# Side-chain substitutions in a minibinder against a Methylobacterium NifU homolog

The target is a NifU homolog from Methylobacterium, involved in Fe-S cluster formation.

Target sequence, possibly one domain of the protein: MLDDIYNARILALAADIPRLGRLPAPAASASKHSKLCGSTVTVDLVTEGDTVTDFAHDVKACALGQAASSLMARHVVGASAEELRGLRETVRRMLKENGPAPEGKFADFAVLAPVRDFKARHASTLLTFDAVVDALDQVAAKTTVKTEAVPA

Starting minibinder, 94 residues: SEKLRIRKAKRAIRKIVKRRGKTIKVPEYKKTGSKEENAVNFRLDIEKEIKKAFKDEKDEDFVFDILDEIFDVIKKLLYGEEGEEEVDKKYGLN

A model of the two together, with the target as the first chain:
């Protein structure tokens, strides 16, 4: 069981996390925390339209959270908000509802599939996805307010 | 030097395990590939010893926490992640 989850690919991802740090002027930032393991992931992102154009993060997590954040950092720039919301939902379902692994441009995230068997680790693994969606929701809320002050 | 960092890593790993009431024989750090491959393989070899030492432990999170702390030491001392000085202070390695 541990061999399936802390495999060589997971450990390599956790060893080499891109984009660590903070952005000086992000469009939005979000932090997510897991009370169960004390992990915290903070993301900063910049968007142009619906597309993420810059990203940084501060990752204080177990190796599974580190690997998930590493994968996010490798794929988030150039992805649309809609794609990232879909990714988060696909990963959530993969872990919690025995759903299929992500495919296509997000196929690398399938390496997280064995985490489905370790419910205590679901929350920490999902932090980066939750934080990215939260930050994207913040950007969307600002755009909606600026474009349309009173929705019909 | 690399030899010194390997000695420090083994010493820190022994302290991590001893603090949890067990002892292990820390496996040899083998330099058969890239630094990443060597660090990952070392971590995997140590995991085998941790599973033996904590075979009766029912709390999986307790074992995960030990392995995460060990991997942090390996990354900082043997793979070149930042924080070597922090690890040296935390485990009294200087």
């Amino acid at each position: 069981m541990l061999d399936d989850i802390y495999n060589a690919r997971i450990l390599a991802l956790a060893a080499d996390i891109p984009r660590l740090g903070r952005l000086p002027a992000p469009a939005a930032s979000a932090s997510k925390h897991s009370k169960l393991c004390g992990s915290t992931v903070t993301v900063d992102l910049v968007t142009e339209g619906d597309t993420v154009t810059d990203f940084a993060h501060d990752v204080k997590a177990c190796a599974l959270g580190q690997a998930a954040s590493s994968l996010m950092a490798r794929h988030v720039v150039g992805a649309s908000a809609e794609e990232l919301r879909g990714l988060r939902e696909t990963v959530r379902r993969m872990l919690k509802e025995n759903g299929p692994a992500p495919e296509g441009k997000f196929a690398d995230f399938a390496v997280l599939a064995p985490v489905r068997d370790f419910k205590a680790r679901h929350a920490s693994t999902l932090l980066t996805f939750d934080a990215v969606v939260d930050a994207l929701d913040q950007v969307a809320a600002k755009t909606t307010v600026k474009t349309e002050a009173v929705p019909a | 030097s690399e030899k010194l960092r390997i000695r420090k890593a083994k010493r820190a790993i022994r302290k991590i395990v001893k603090r949890r009431g067990k002892t292990i024989k820390v496996p040899e750090y083998k330099k058969t590939g890239s630094k990443e491959e060597n660090a990952v393989n070392f971590r995997l070899d140590i995991e085998k010893e941790i599973k033996k030492a904590f075979k009766d432990e029912k709390d999986e999170d307790f074992v995960f926490d030990i392995l995460d702390e060990i991997f942090d030491v390996i990354k900082k001392l043997l793979y070149g992640e930042e924080g070597e000085e922090e690890v040296d202070k935390k485990y009294g390695l200087n």

The site on the target comprises N-terminal loop residues (L2, D3, I5, Y6), a nonpolar helical face (A8, L11, A12, A14, A15) followed by D16, the segment from C62 to Q66, and F118 and R121. The binder meets it mainly through helices 2 and 3. All structures here are modeled, and every effect on binding is a prediction drawn from them.

## Round 1: F64→M

Binder F64, in helix 3, lies against target L2, I5, Y6, F118 and R121. In the F64→M variant, predicted recognition of the target is far better, and it becomes the current lead. Methionine keeps these contacts except I5, and binder D61 gains a backbone hydrogen bond with target R121. A slimmer, flexible side chain probably fits this pocket more easily.

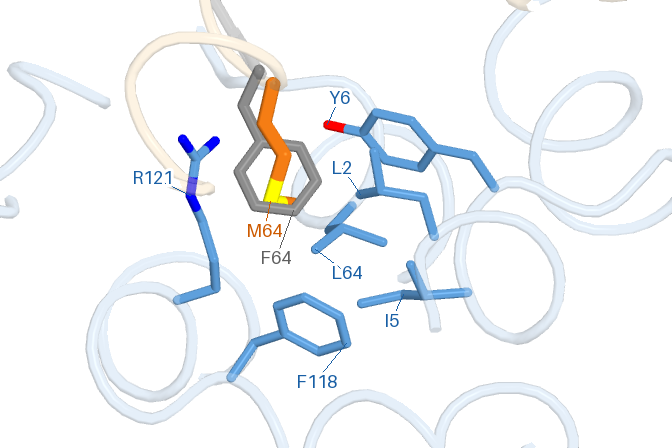
F64→M, with the old side chain gray, the new one orange, and target L2, I5, Y6, L64, F118 and R121 blue. Dashes in these pictures mark polar contacts in a single prediction; a bond that most other predictions lack is treated as absent in the text.

## Round 2: F71→L

Binder F71, in helix 3, covers target L11 and A15. Introduced into the current lead, F71→L produces a predicted loss in binding and is dropped. Leucine only grazes target L11, A14, A63 and Q66, suggesting that it lacks the reach to fill this space.

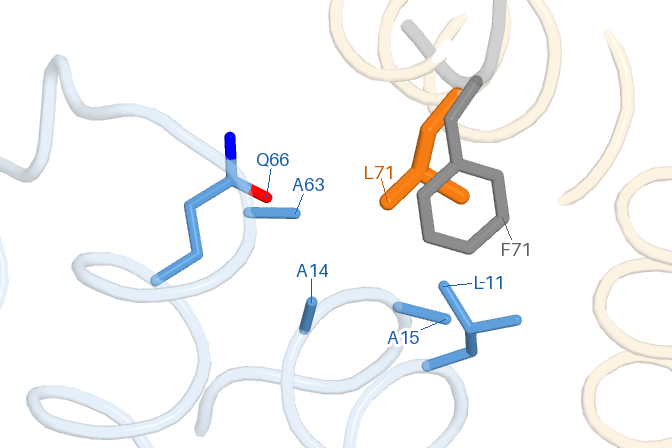
F71→L with target L11, A14, A15, A63 and Q66.

## Round 3: D65→I

Binder D65, in helix 3, forms a salt bridge with target R121. D65→I appears detrimental to modeled binding and is not kept. Isoleucine scarcely reaches the arginine, and the backbone hydrogen bond between binder D61 and that residue disappears. Losing the charge pair is the likely cost.

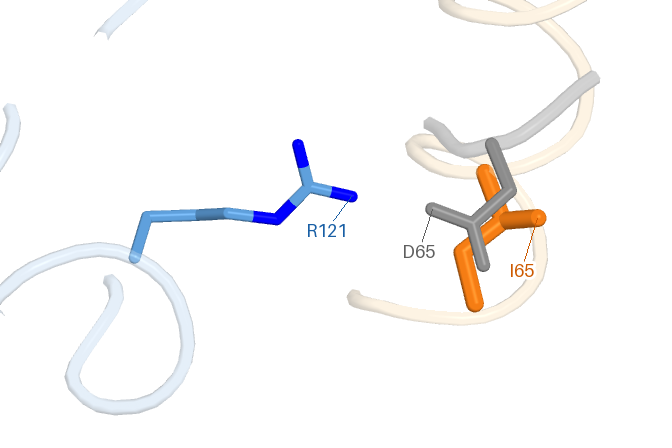
D65→I beside target R121.

## Round 4: E47→L

Binder E47, in helix 2, sits near the like charge of target D3. In the E47→L variant, predicted recognition is intact but no better, so the lead stands. Leucine contacts target Y6, while binder contacts elsewhere with target L2, A12 and A15 lapse. These losses may offset any relief of repulsion.

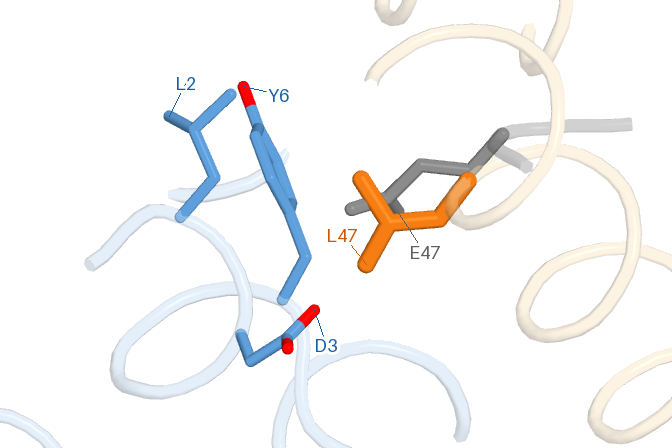
E47→L with target L2, D3 and Y6.

## Round 5: V40→N

Binder V40, in helix 2, rests on target A8, L11 and A12. Introduced into the current lead, V40→N produces a large predicted loss in binding and is rejected. No reliable model of the complex emerges. Presumably this nonpolar face offers an amide little to replace its hydrogen bonds with water.

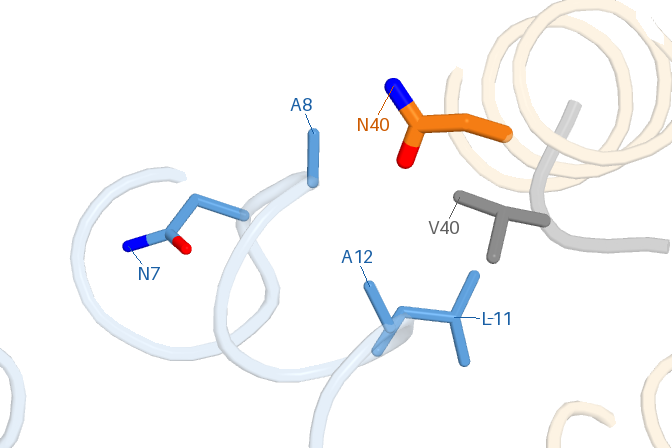
V40→N with target N7, A8, L11 and A12.

## Round 6: K51→N

Binder K51, in helix 2, touches target L2 and forms a salt bridge with D3. K51→N appears detrimental to computed binding, and lysine stays. Asparagine only brushes target L2 and, being short and neutral, probably cannot replace the attraction to D3.

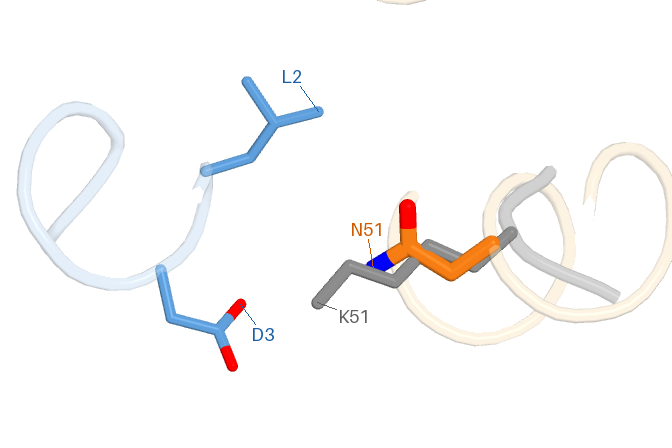
K51→N with target L2 and D3.

## Round 7: M64→W

Binder M64 sits among target L2, Y6, F118 and R121. In the M64→W variant, predicted recognition is far poorer, and methionine stays. The binder cannot be placed with confidence, plausibly because the indole ring is too bulky for the pocket.

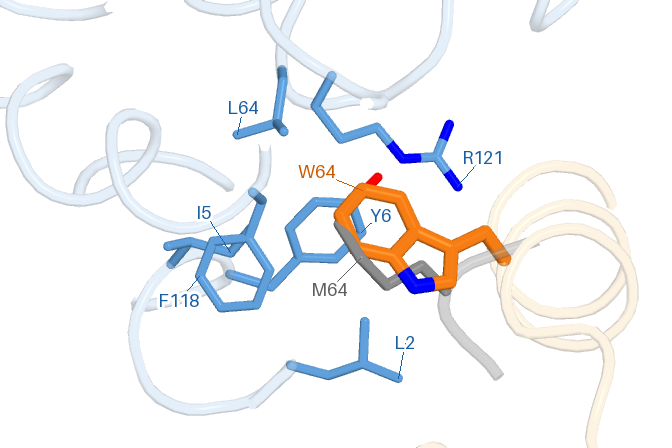
M64→W with target L2, I5, Y6, L64, F118 and R121.

## Round 8: Y79→L

Binder Y79, in a loop, leans on target A15. Introduced into the current lead, Y79→L produces a predicted gain in binding and is carried forward. Leucine keeps the same partner, while binder E36, V40 and K75 lose touch with target A12, A8 and A15, respectively. A compact aliphatic group may suit an alanine surface, but the contacts do not explain the gain.

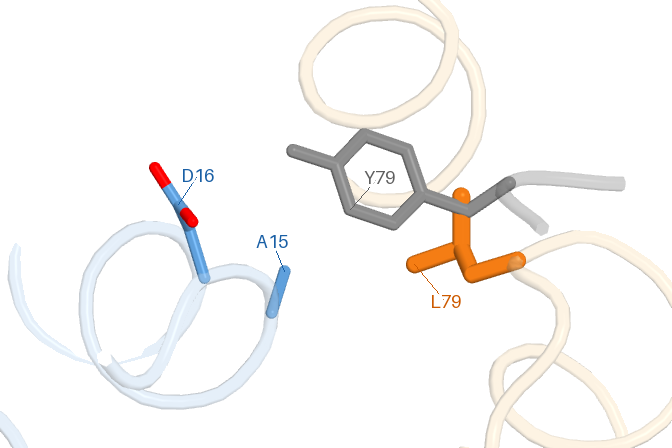
Y79→L with target A15 and D16.

## Round 9: K51→Y

In the new lead, binder K51 only skims target L2 and D3. K51→Y appears strongly detrimental to predicted binding and is discarded. No dependable bound arrangement is found. Such light contacts hardly account for the loss, although removing positive charge near target D3 while adding a rigid ring may contribute.

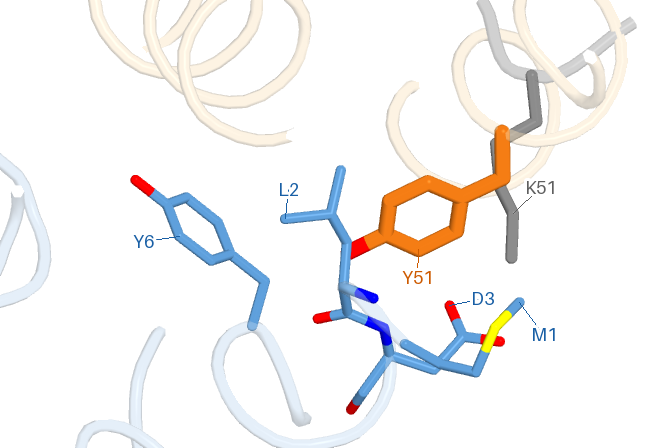
K51→Y with target M1, L2, D3 and Y6.

## Round 10: D68→T

Binder D68, in helix 3, hydrogen-bonds to target Y6, touches C62 and forms a salt bridge with R121. In the D68→T variant, predicted recognition is far poorer, so aspartate remains. The modeled complex is too uncertain to interpret. Neutral, branched threonine probably cannot sustain this polar network.

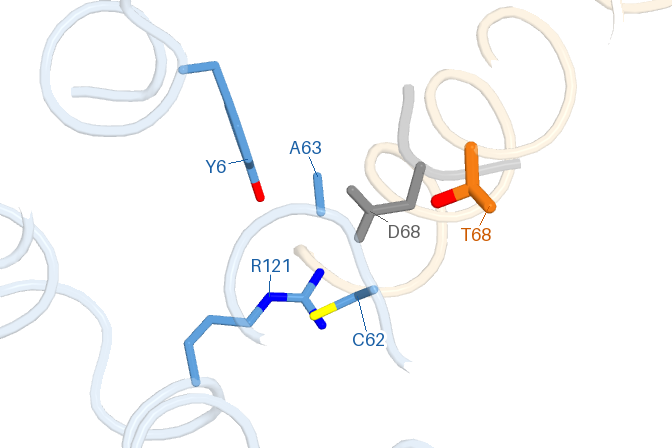
D68→T with target Y6, C62, A63 and R121.

## Round 11: E36→S

Binder E36, in helix 2, now lies near another acid, target D16. Introduced into the current lead, E36→S produces no net change in predicted binding and is not adopted. Serine makes only glancing contact with target A15, which suggests a peripheral position where repulsion costs little.

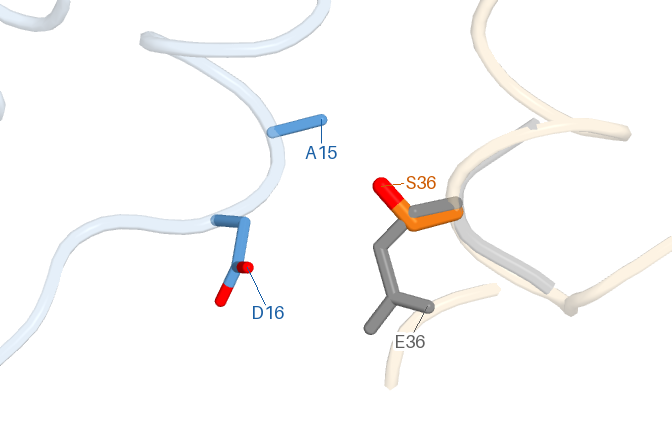
E36→S with target A15 and D16.

## Round 12: E47→W

Binder E47 is now in marginal contact with target L2 and Y6. E47→W appears inconsequential for modeled binding, and the lead is unchanged. Tryptophan lies against target L2, D3 and Y6 and hydrogen-bonds to D3. However, hydrogen bonds from binder D68 to target Y6 and from binder K75 to target Q66 are lost, perhaps canceling the benefit.

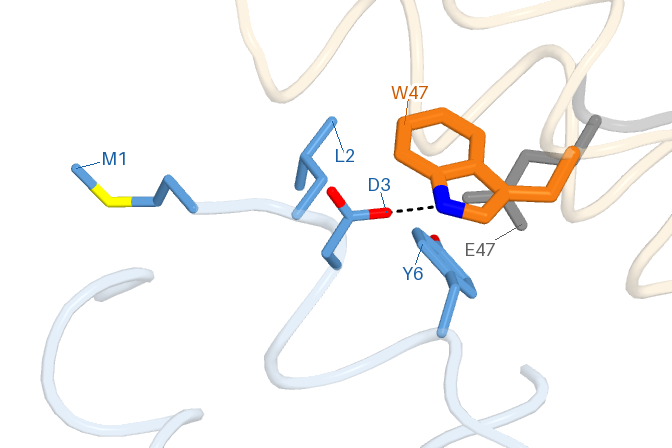
E47→W with target M1, L2, D3 and Y6.

## Round 13: M64→F

This substitution restores the starting residue where binder M64 meets target L2, Y6, F118 and R121. In the M64→F variant, predicted recognition is poorer, and methionine is retained. The ring regains target I5, but binder D61 loses its backbone hydrogen bond with target R121. This mirrors round 1 and suggests that the ring hinders close seating of helix 3.

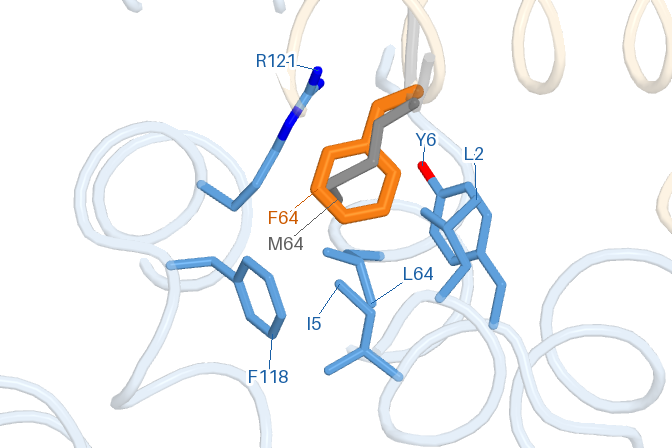
M64→F with target L2, I5, Y6, L64, F118 and R121.

## Round 14: M64→W

Tryptophan again replaces binder M64 amid target L2, Y6, F118 and R121, now with binder L79 present. Introduced into this lead, M64→W produces a large predicted loss in binding and is rejected. This time the model shows it reaching all those partners and target I5. Binder D61 loses its backbone hydrogen bond with target R121, and binder L67 leaves target Y6, consistent with crowding.

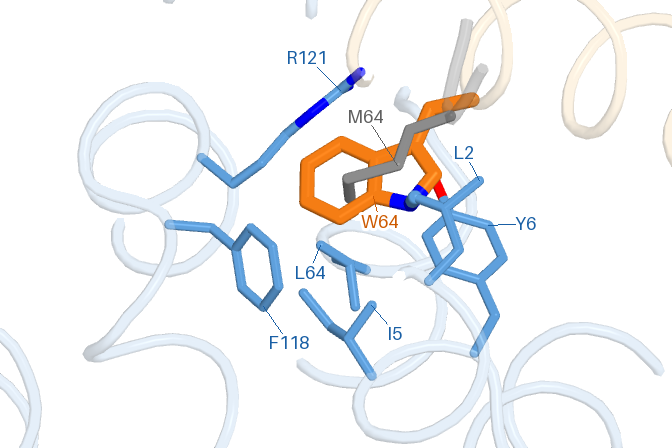
M64→W among target L2, I5, Y6, L64, F118 and R121.

## Round 15: R43→F

Binder R43, in helix 2, contacts target L11. R43→F appears beneficial to predicted binding and joins the current lead. Phenylalanine spans target Y6 and L11, and binder F71 gains target A63, although binder V40 loses target A12. An aromatic ring probably matches this largely nonpolar patch better than a charged side chain does.

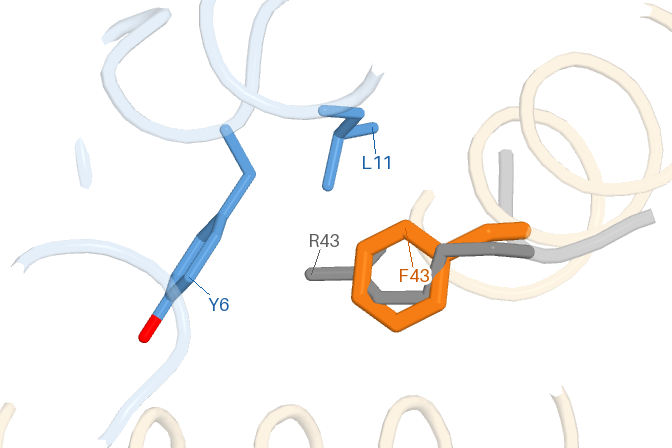
R43→F with target Y6 and L11.

## Round 16: D68→N

Binder D68 now touches target C62, hydrogen-bonds to the A63 backbone and pairs with R121. In the D68→N variant, predicted recognition is far poorer, and the lead stands. Asparagine keeps the contacts with target C62 and A63 and hydrogen-bonds to Y6, but the salt bridge is gone. Binder F43 also leaves target Y6, and binder D61 loses its backbone hydrogen bond. Since asparagine nearly preserves the shape, the missing charge is the likely cause, as with threonine.

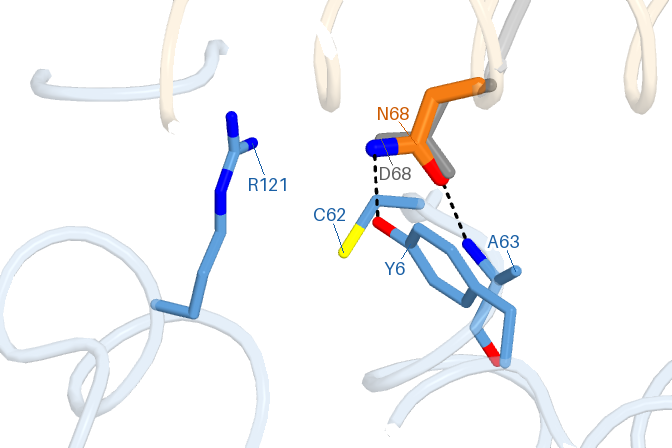
D68→N with target Y6, C62, A63 and R121.

## Round 17: K75→E

Binder K75, in helix 3, hydrogen-bonds to target Q66 and the backbone of A14. Introduced into the current lead, K75→E produces a large predicted loss in binding and is dropped. Glutamate keeps only the bond to target Q66, and binder D68 disengages from target C62 and A63. A carboxylate cannot donate a hydrogen bond to a backbone carbonyl, which may loosen this part of the interface.

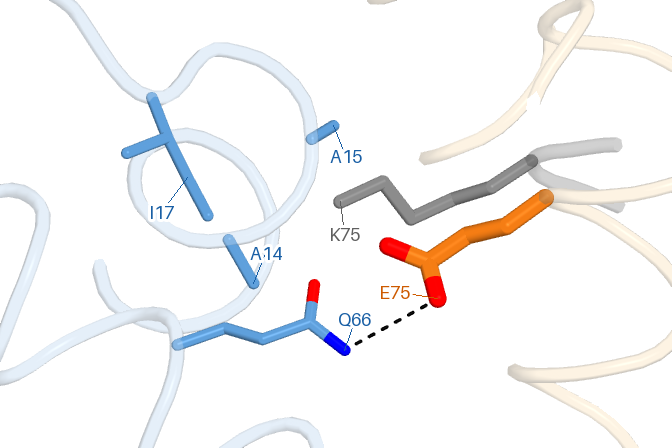
K75→E with target A14, A15, I17 and Q66.

## Round 18: E47→M

Binder E47 now just grazes target Y6. E47→M appears inconsequential for computed binding and is not carried forward. Methionine contacts target D3 and Y6, and binder K51 recovers its salt bridge with target D3. As with leucine and tryptophan, extra contact here seems to add little.

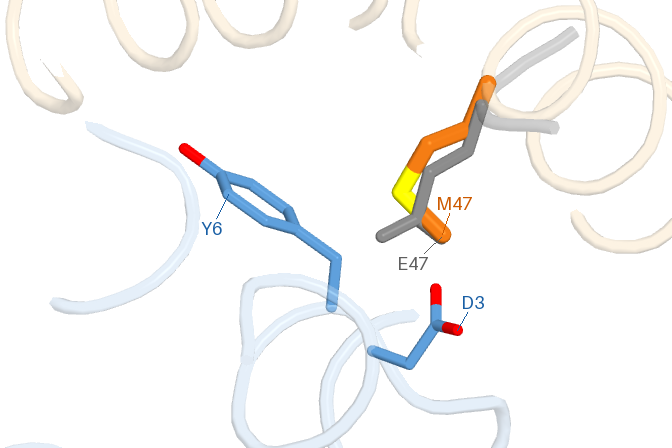
E47→M with target D3 and Y6.

## The best design and what the target favors

The best design of the series carries F64→M, Y79→L and R43→F. Its interface is modeled with confidence, and it is predicted to bind far better than the start.

Final sequence: SEKLRIRKAKRAIRKIVKRRGKTIKVPEYKKTGSKEENAVNFFLDIEKEIKKAFKDEKDEDFVMDILDEIFDVIKKLLLGEEGEEEVDKKYGLN

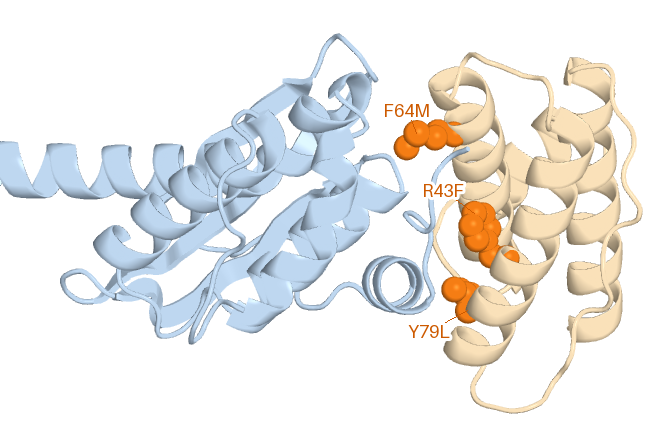
The final complex, with the target pale blue, the binder pale orange and the side chains that differ from the start as orange spheres.

The predictions favor nonpolar cover for target Y6 and the helical face from A8 to A15. Binder V40, F43, F71 and L79 supply it, along with the untested L44 and L67. Phenylalanine is preferred to arginine at binder position 43 and to leucine at 71, whereas leucine is preferred to tyrosine at 79. At position 64, facing target L2, Y6, F118 and R121, flexible methionine fares better than aromatic rings, even though the rings can touch more of the target.

Around this core, the predictions favor specific charges: binder D65 and especially D68 opposite target R121, binder K75 by target Q66 and the A14 backbone, and binder K51 near target D3. They argue against removing or reversing these charges, placing a polar amide at binder position 40, or adding bulk at 64. Binder positions 36 and 47 tolerate the substitutions tried but offer no predicted gain.